# A nanobody on the strands of a PilZ domain-containing protein

Let's begin with the surface our nanobody covers. It belongs to a PilZ domain-containing protein from Bacillales, and it consists mostly of beta strands, where hydrophobic side chains lie among glutamates and glutamines. Loops add an arginine, a tryptophan and a proline.

Here is the target sequence: MADIPTLQPFLNDSKLQRGGMLQMQISKQGQAPIPIIVEHAKAGYLVVSYEANTTENLQILGSHVRVRWENDASVHTVEMEVVQEQTVWPIKLLGLIPLSVSVEIALRGRQEPIAPDFIIQVPYKVMGARPSEERGEGVLLKFSPTRLVIGTDGYVAKGDFVNLSFSIPHFKQEIVGMGKVVEKNFEDSKALIELIFTDISKQNHEWIKKYYKMLQETASS

And here is the starting nanobody: QVQLQESGGGLVQPGGSLRLSCAASGFTVGDDLMYWVRQAPEKGLEWVSTIRYNGGKIYYKDSVKGRFTVSRDNAKNTLYLQMNSLKPEDAAQYYCATVIDDISGKEYRGQGTQVTVSS

The predicted pose of the binder on its target:
Amino acid sequence: MADIPTLQPFLNDSKLQRGGMLQMQISKQGQAPIPIIVEHAKAGYLVVSYEANTTENLQILGSHVRVRWENDASVHTVEMEVVQEQTVWPIKLLGLIPLSVSVEIALRGRQEPIAPDFIIQVPYKVMGARPSEERGEGVLLKFSPTRLVIGTDGYVAKGDFVNLSFSIPHFKQEIVGMGKVVEKNFEDSKALIELIFTDISKQNHEWIKKYYKMLQETASS
Amino acid sequence: QVQLQESGGGLVQPGGSLRLSCAASGFTVGDDLMYWVRQAPEKGLEWVSTIRYNGGKIYYKDSVKGRFTVSRDNAKNTLYLQMNSLKPEDAAQYYCATVIDDISGKEYRGQGTQVTVSS
């Protein structure tokens, strides 16, 4: 089962909530991206708006557009098709369906992953996997505010999206989020997967940052 | 079912005021983009004002800025249009509308309420 274009992995991203600001660019044109505002996001479609009087807007129905946004961990790019266009002056509304999805680690502020000071189990569920292969469990080997490195015996491949959870004992907080496997390696006969967050609440992300900072300060002492 | 019902129109002298109400059911006022349009006899629909979801920007046609104010009461699920300093050119059937978008872009509009301005 190949990649089905979907926004499902991102639906909890604050940028995809109503009022979130994204950037949109007509894929073939040399024009600069324009800001758009999320009105409604679902797994299979996105409704966005922008002010009609800020650009010369002809009908773009059927066009392909590139929609981009950045959260603290990732830069997301989704190629989408415009399938609905409506004007509620001065607002133009567009209905978009995804054609392909790309996720990259955010370029600013890369930080070296460090080992946690507790053994932290990371159960995960691979989206779209067969039932016998969809669940796995790993051990958190290293992390940074944007990345996790997990050792696992479960089946999971580069490019997979996984739901994951783990607890930070110091704060008694369960971290829940969606990650994309960006790398898979082997060390000491154990598979190592590197993930970036594609969907994580701001509060959960702050707990990860706090834990990372705490460990850095302890190690420097 | 999404339904919109306007009320509060009537006859007023130039310079007078009216407050129109738009009672909504089947959706929550403030969760969707809403707007006011009006239609005078033998004319097309004319845009008056647009309000985004809660906390969003409110837009007015230039000719009504400073005289008309849009507001909402979330507890009553109602949108209001306060019209002050009414002019004869404001006489029209006034409609509130929303677009509740599940990708179709379907527009919902009420039956309207008549505003008449004459001495």

Every complex we discuss is a computed model, and every binding outcome is a prediction drawn from such models. Numbering runs sequentially along each chain and follows no antibody scheme.

At the start, the binder's CDR1 reaches target Arg18, Val88 and Ile91. CDR2 forms salt bridges with target Glu39 and Glu51, while CDR3 lies across strand residues including Tyr45, Gln86 and Leu93. Each trial makes one or two substitutions in the best design so far, which we'll call the reference.

## CDR3 and the target's Trp89 loop

Trial 1 is Asp101Leu, in CDR3, and in this variant the predicted interaction with the target is strengthened. The aspartate only grazes target His40, Tyr45 and Val47. Leucine rests against target Glu39 and Leu93, and its backbone forms a hydrogen bond with His40. Binder Arg52 also gains contact with target Ile91. Plausibly, we have added hydrophobic packing while removing a negative charge near a glutamate. This becomes our reference.

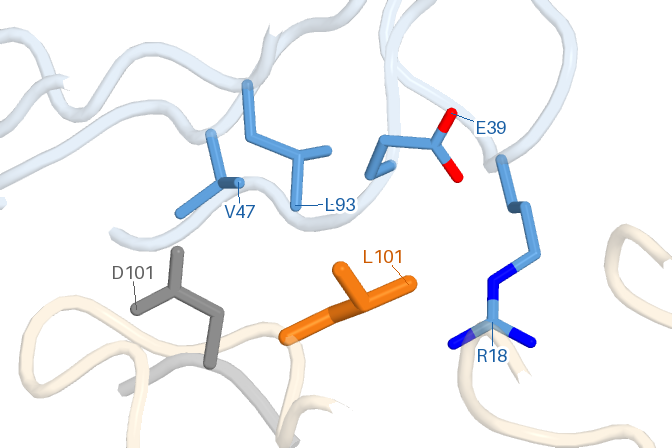
Asp101Leu, with the old side chain in gray, the new one in orange, and target Arg18, Glu39, Val47 and Leu93 in blue. These views use one predicted model apiece and draw its polar contacts as dashes; the text counts only contacts that most of the models share.

Trial 2 is Thr50Tyr, in CDR2. Binding-wise, this variant is predicted to be severely impaired. Threonine makes a hydrogen bond to the backbone of target Trp89, in the loop that binder Trp47 also holds. With tyrosine, the complex has no reliable modelled arrangement, so we can only infer that the ring is too large for this spot. We keep threonine.

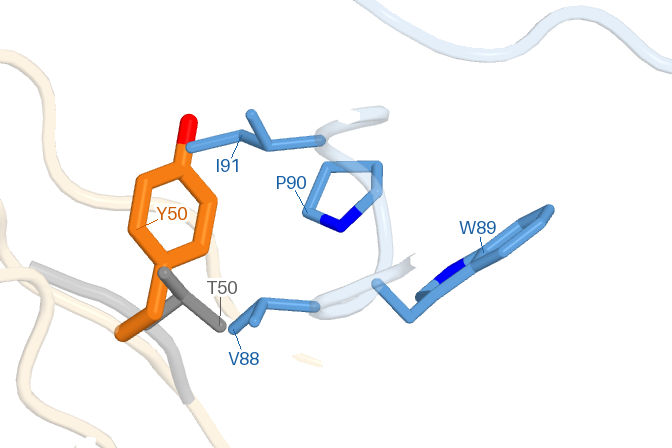
Thr50Tyr, laid onto the earlier design's pose beside target Val88, Trp89, Pro90 and Ile91.

## The strands around target Leu93 and Glu39

Trial 3 pairs Leu33Ala in CDR1 with Ile103Lys in CDR3. Their computed effect on binding, judged against the reference, is a large reduction. Leu33 normally sits against target Ile91 and Leu93, and Ile103 against target Tyr45, Val83 and Gly95. The variant cannot be placed with confidence. Shrinking one hydrophobic side chain and putting a charge in place of another could each be costly, but we cannot separate the two. Neither stays.

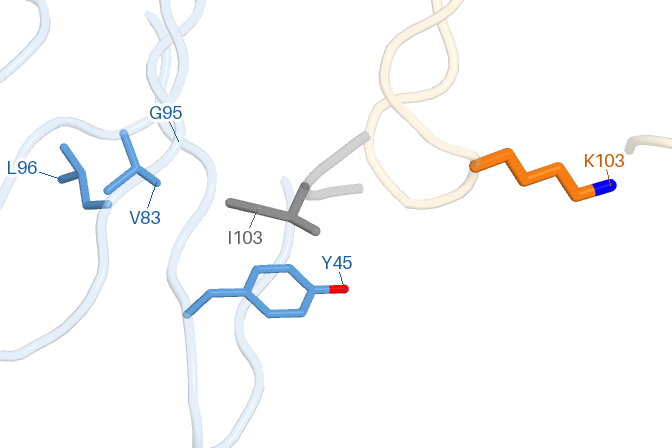
Ile103Lys, superimposed on the earlier design's pose with target Tyr45, Val83, Gly95 and Leu96.

Trial 4, Arg52Gly in CDR2, is expected to be detrimental to binding relative to the reference. Arginine forms a salt bridge with target Glu39, donates a hydrogen bond to Ser49 and leans on Ile91. Glycine has no side chain for any of those jobs and makes no lasting contact, which probably explains the loss. Arginine stays.

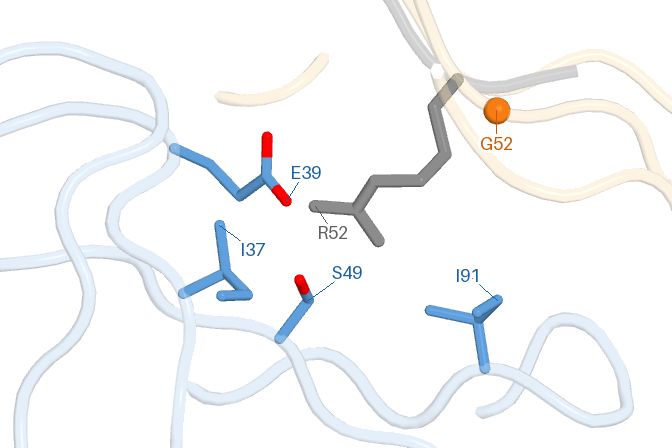
Arg52Gly, with target Ile37, Glu39, Ser49 and Ile91.

Trial 5 combines Leu33Phe with Asp102Ser, and in this variant the modelled interaction is weakened. Phenylalanine keeps leucine's contacts with target Ile91 and Leu93 and adds Glu39, while CDR3 position 102 only brushes the target either way. But look at the other binder residues: Arg52 loses target Ile91, Leu101 its hydrogen bond to target His40, and Ile103 its contact with target Tyr45. The ring may nudge them aside, or serine may alter the loop. We keep neither.

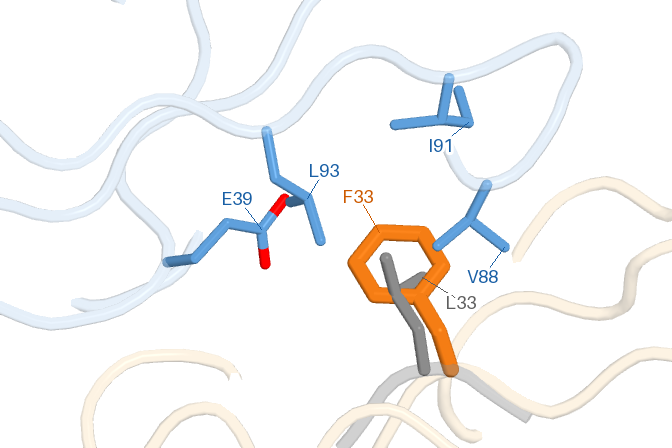
Leu33Phe, with target Glu39, Val88, Ile91 and Leu93.

## The edges of CDR3 and CDR1

Trial 6 is Ser104Asn, and in predicted binding the variant is essentially unchanged. Serine's backbone makes a hydrogen bond to target Gln84, whereas asparagine hardly reaches that residue. This particular bond seems to count for little. The reference keeps serine.

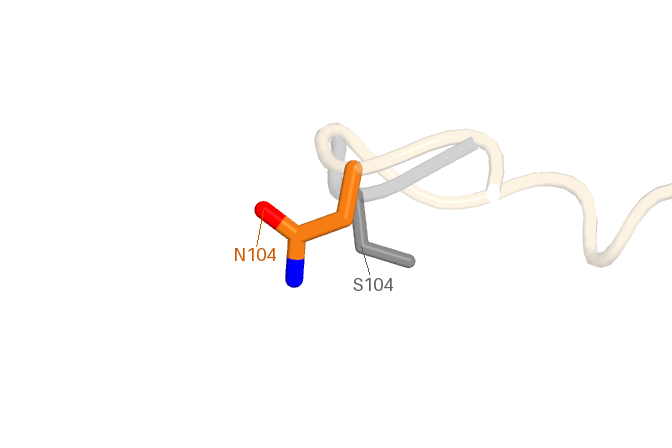
Ser104Asn, with no target residue close enough to be drawn.

Trial 7 is Asp32Gln, in CDR1, and its computed effect on binding is neutral. Neither side chain holds a steady contact with the target, so removing this charge apparently matters little. The reference stays as it is.

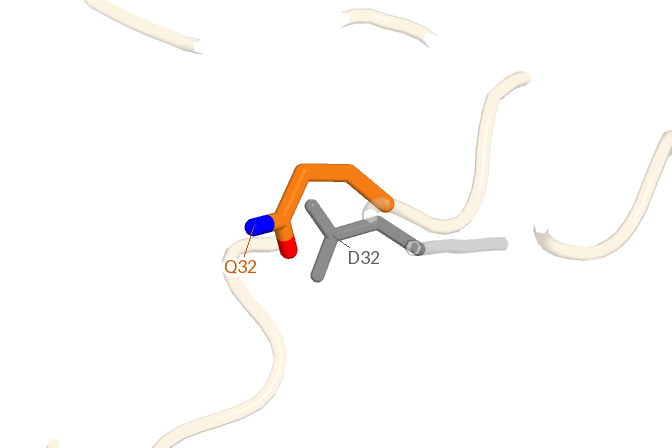
Asp32Gln, with no target residue near enough to show.

## CDR2 and the target's glutamates

Trial 8 brings Tyr59Arg together with Ser104Leu, a pair predicted to be strongly detrimental to binding. Tyr59 forms a hydrogen bond with target Glu51 and lies against Glu51, Pro90 and Ile91, while Ser104 has its backbone bond to target Gln84. The variant yields no trustworthy pose. You might expect arginine to suit a glutamate, but it may be a poor replacement for the ring's packing. Leucine at 104 could also be responsible, and we drop both.

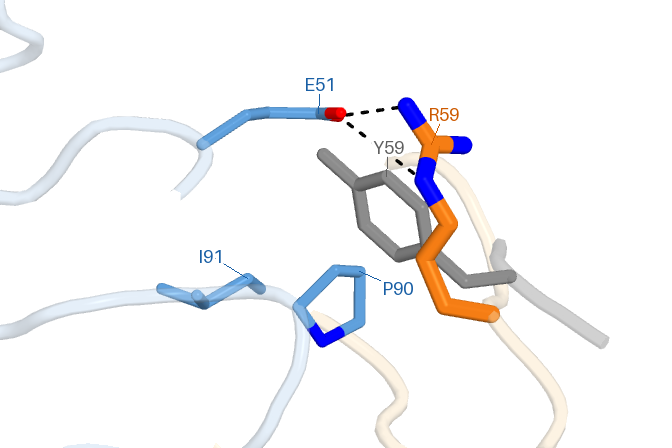
Tyr59Arg, with target Glu51, Pro90 and Ile91.

Trial 9 combines Leu33Tyr with Arg52Gln, and here the predicted interaction is preserved. Glutamine gives up arginine's bonds to target Glu39 and Ser49 and only skims Ile91. Binder Gly105 also loses a backbone hydrogen bond to target Gln86. Tyrosine, however, keeps the packing on target Ile91 and Leu93 and makes its own hydrogen bond to Glu39. Perhaps CDR1 takes over the glutamate that CDR2 releases. With no clear gain, we retain the reference.

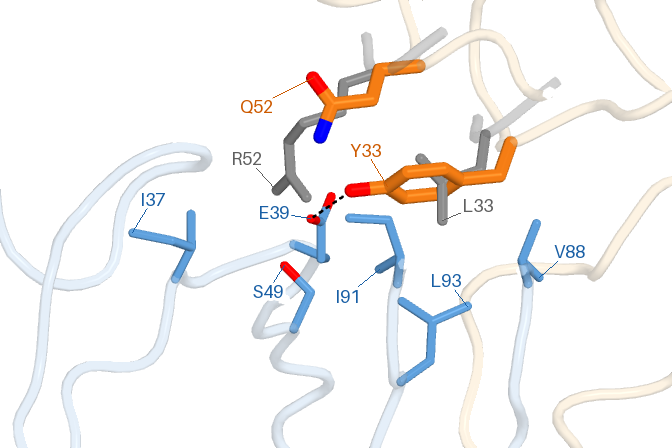
Leu33Tyr and Arg52Gln, with target Ile37, Glu39, Ser49, Val88, Ile91 and Leu93.

## CDR3 along the target's Gln86 strand

Trial 10 pairs Asp32Gln with Gly105Leu. Binding-wise, the variant is predicted to be greatly improved. Position 32 still has no steady contact. Gly105 offers just its backbone hydrogen bond to target Gln86; leucine keeps that bond and settles against target Gln84, Glu85, Gln86, Leu93 and Leu94. Binder Thr50 also picks up target Val88.

Since Asp32Gln alone is neutral, leucine very likely deserves the credit. It seems to cover a patch across two strands that glycine leaves bare. Remember that even glutamine and glutamate have carbon atoms for a leucine to rest on. Both substitutions enter the new reference.

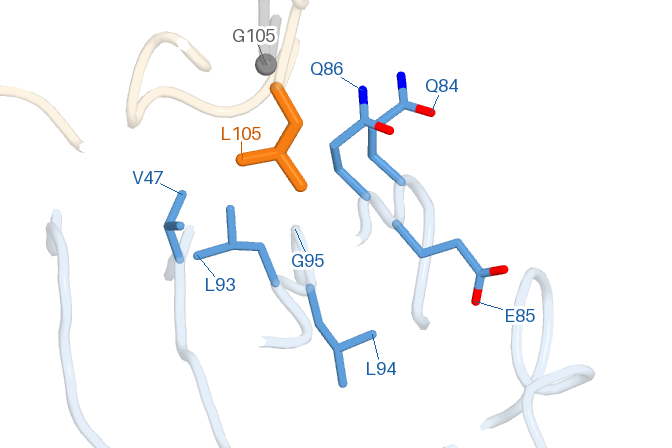
Gly105Leu, with target Val47, Gln84, Glu85, Gln86, Leu93, Leu94 and Gly95.

Trial 11 is Ile103Pro with Leu105Met, and the modelled effect on binding, judged against that reference, is a reduction. Proline holds on to target Tyr45 but lets go of Val83 and Gly95. Methionine keeps most of leucine's contacts, including the backbone bond, but no longer packs against target Gln86. Binder Thr50 also loses target Val88. Either substitution could loosen the fit, and neither is carried forward.

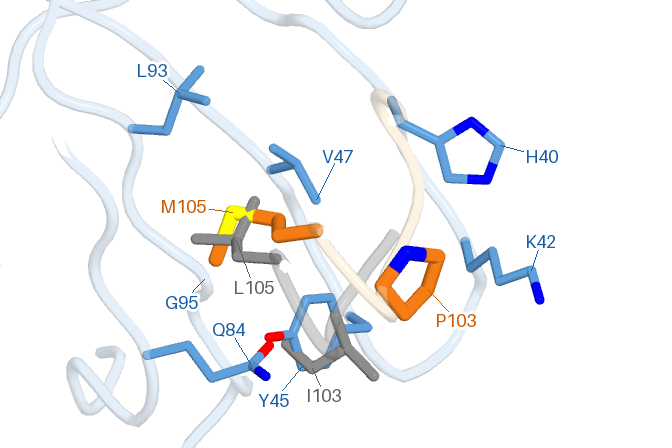
Ile103Pro and Leu105Met, with target residues including Tyr45, Val47, Gln84, Leu93 and Gly95.

Trial 12, Glu107Lys, is expected to be neutral for binding. Glutamate scarcely meets target Gln86, whereas lysine lies against it and forms a hydrogen bond to the backbone of target Thr87. Meanwhile, binder Leu33 loses target Leu93, and binder Val99 loses target Gln86. The gains and losses may simply cancel. We keep glutamate.

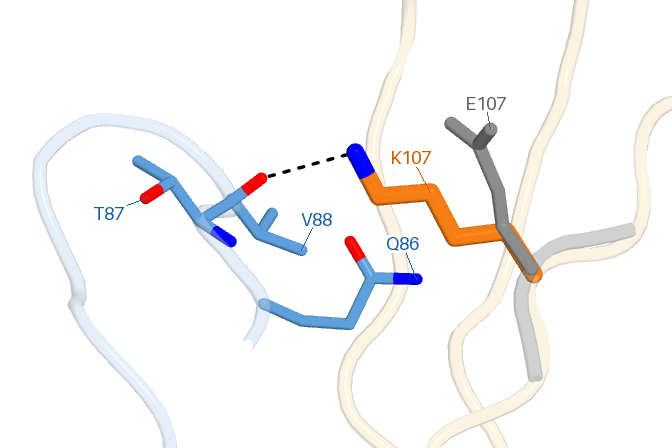
Glu107Lys, with target Gln86, Thr87 and Val88.

Trial 13 combines Leu101Val with Ile103His, and in this variant the computed interaction is weakened. Valine touches target Glu39 and Val47 but lacks leucine's contact with Leu93 and its backbone bond to His40. Histidine trades isoleucine's packing on target Tyr45, Val83 and Gly95 for backbone hydrogen bonds to Tyr45 and Gln84. Binder Leu105 gains target Val47. Taken together, the new contacts apparently fail to repay the old ones, so the reference stands.

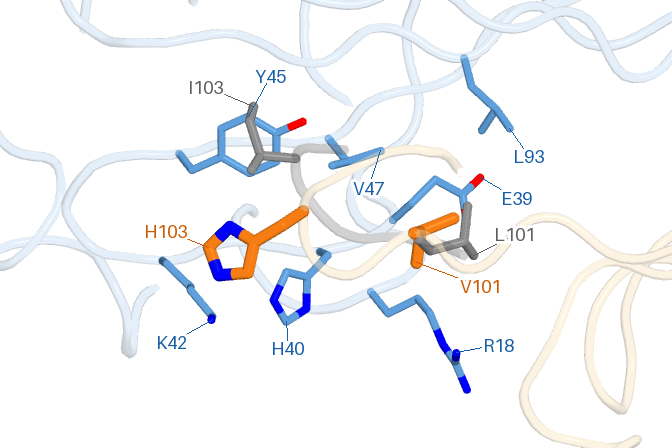
Leu101Val and Ile103His, with target residues including Glu39, His40, Tyr45, Val47 and Leu93.

Trial 14 is Leu105Ile, and in predicted binding the variant is impaired. Isoleucine still touches target Gln84, Gln86, Leu93 and Leu94, and adds Val47. But it loses Glu85 and the backbone bond to Gln86, and binder Val99 comes away from that glutamine too. These side chains are isomers, so shape is the likely issue: branching next to the backbone may hinder the loop's approach to the strand. Leucine stays.

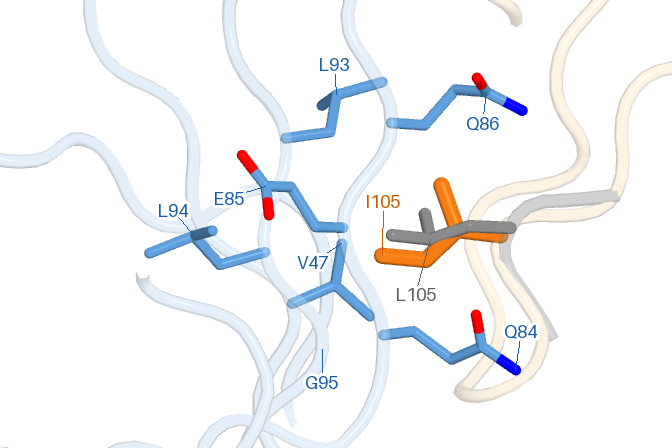
Leu105Ile, with target Val47, Gln84, Glu85, Gln86, Leu93, Leu94 and Gly95.

Trial 15 restores two starting residues with Leu101Asp and Leu105Gly. The predicted effect on binding is a large reduction. Aspartate keeps the backbone bond to target His40, packs against it and even forms a salt bridge with Arg18, but it loses Leu93. Glycine only grazes target Gln84 and Gln86. Binder Leu33 and Thr50 also lose target Leu93 and Val88, respectively. The salt bridge seems a poor trade for so much packing, and we keep both leucines.

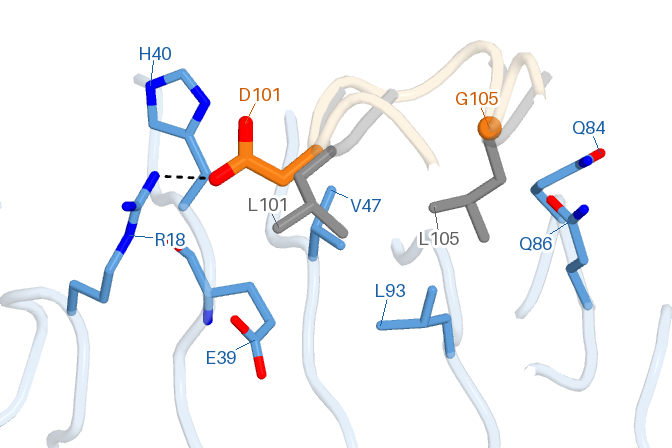
Leu101Asp and Leu105Gly, with target Arg18, Glu39, His40, Val47, Gln84, Gln86 and Leu93.

## Beside target Arg18 and Val88

Trial 16 pairs Tyr53Trp in CDR2 with Asp102Gln, and relative to the reference this is expected to be detrimental to binding. Tyrosine rests on target Arg18; tryptophan does too, adding Gly19 and a hydrogen bond to Glu39. Glutamine packs against target His40, which aspartate only brushes. Yet binder Thr50, Val99 and Ile103 lose target Val88, Gln86 and Tyr45, respectively. The local gains may come at the expense of the wider fit, though we cannot say which substitution is responsible. Neither is kept.

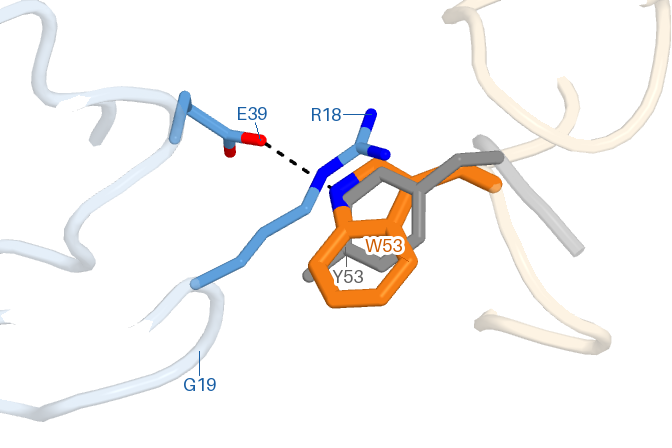
Tyr53Trp, with target Arg18, Gly19 and Glu39.

Trial 17 is Val99Tyr, in CDR3, and in this variant the modelled interaction is weakened. Tyrosine keeps valine's contacts with target Gln86, Val88 and Leu93 and adds a hydrogen bond to Gln86, while binder Leu105 loses target Glu85. Crowding is possible, but the contacts alone do not really explain the result. Valine stays.

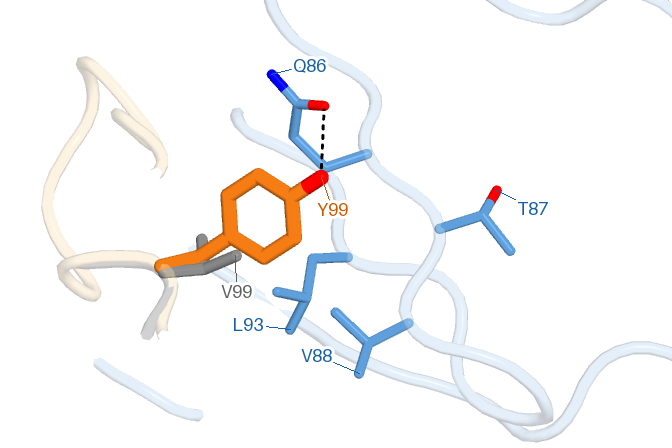
Val99Tyr, with target Gln86, Thr87, Val88 and Leu93.

Trial 18 is Tyr53Phe. Binding-wise, the variant is predicted to be about unchanged. Both rings lie against target Arg18, which suggests that the ring makes the contact and the hydroxyl is dispensable. We keep tyrosine.

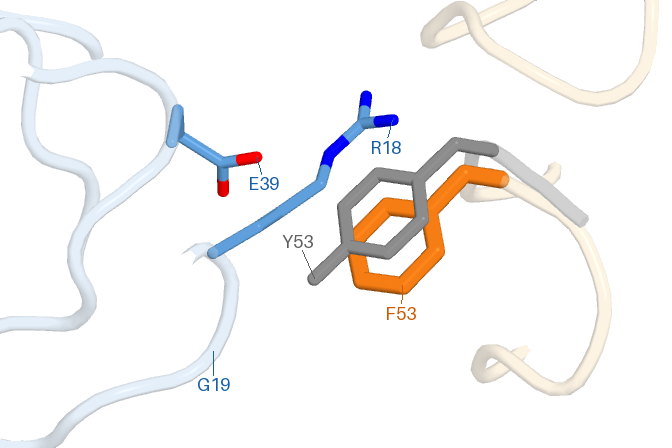
Tyr53Phe, with target Arg18, Gly19 and Glu39.

## The whole interface

The best design overall comes from trial 10 and carries Asp32Gln, Asp101Leu and Gly105Leu. It is predicted to bind far better than the starting nanobody, and its interface is modelled with confidence.

Here is its sequence: QVQLQESGGGLVQPGGSLRLSCAASGFTVGDQLMYWVRQAPEKGLEWVSTIRYNGGKIYYKDSVKGRFTVSRDNAKNTLYLQMNSLKPEDAAQYYCATVILDISLKEYRGQGTQVTVSS

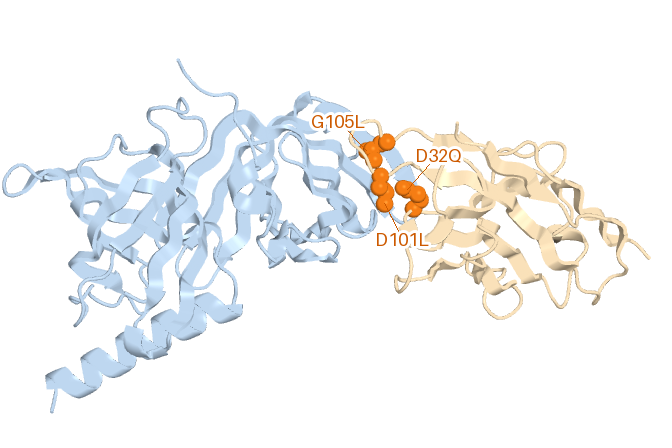
The whole final complex, with the target in pale blue, the binder in pale orange and the side chains that differ from the start as orange spheres.

So what does this target want from a binder? The predictions favor aliphatic CDR3 side chains spread over its strands: valine at 99, leucine at 101 and 105 around target Leu93, and probably isoleucine at 103 against target Tyr45 and Val83. Backbone hydrogen bonds to target His40 and Gln86 accompany that packing.

In the other binder loops, they favor a small threonine at 50, a ring such as tyrosine or phenylalanine at 53, and a partner for target Glu39. That partner is Arg52 when position 33 is leucine, though Tyr33 with Gln52 does about as well. Tyr59 looks worth keeping, on the evidence of a paired substitution, while binder positions 32, 104 and 107 each tolerate the single change tried.

The predictions argue against tyrosine at 50 or 99, glycine at 52, aspartate at 101, and glycine or isoleucine at 105. More broadly, they disfavor adding a hydrogen bond or salt bridge at the cost of the packing across these strands.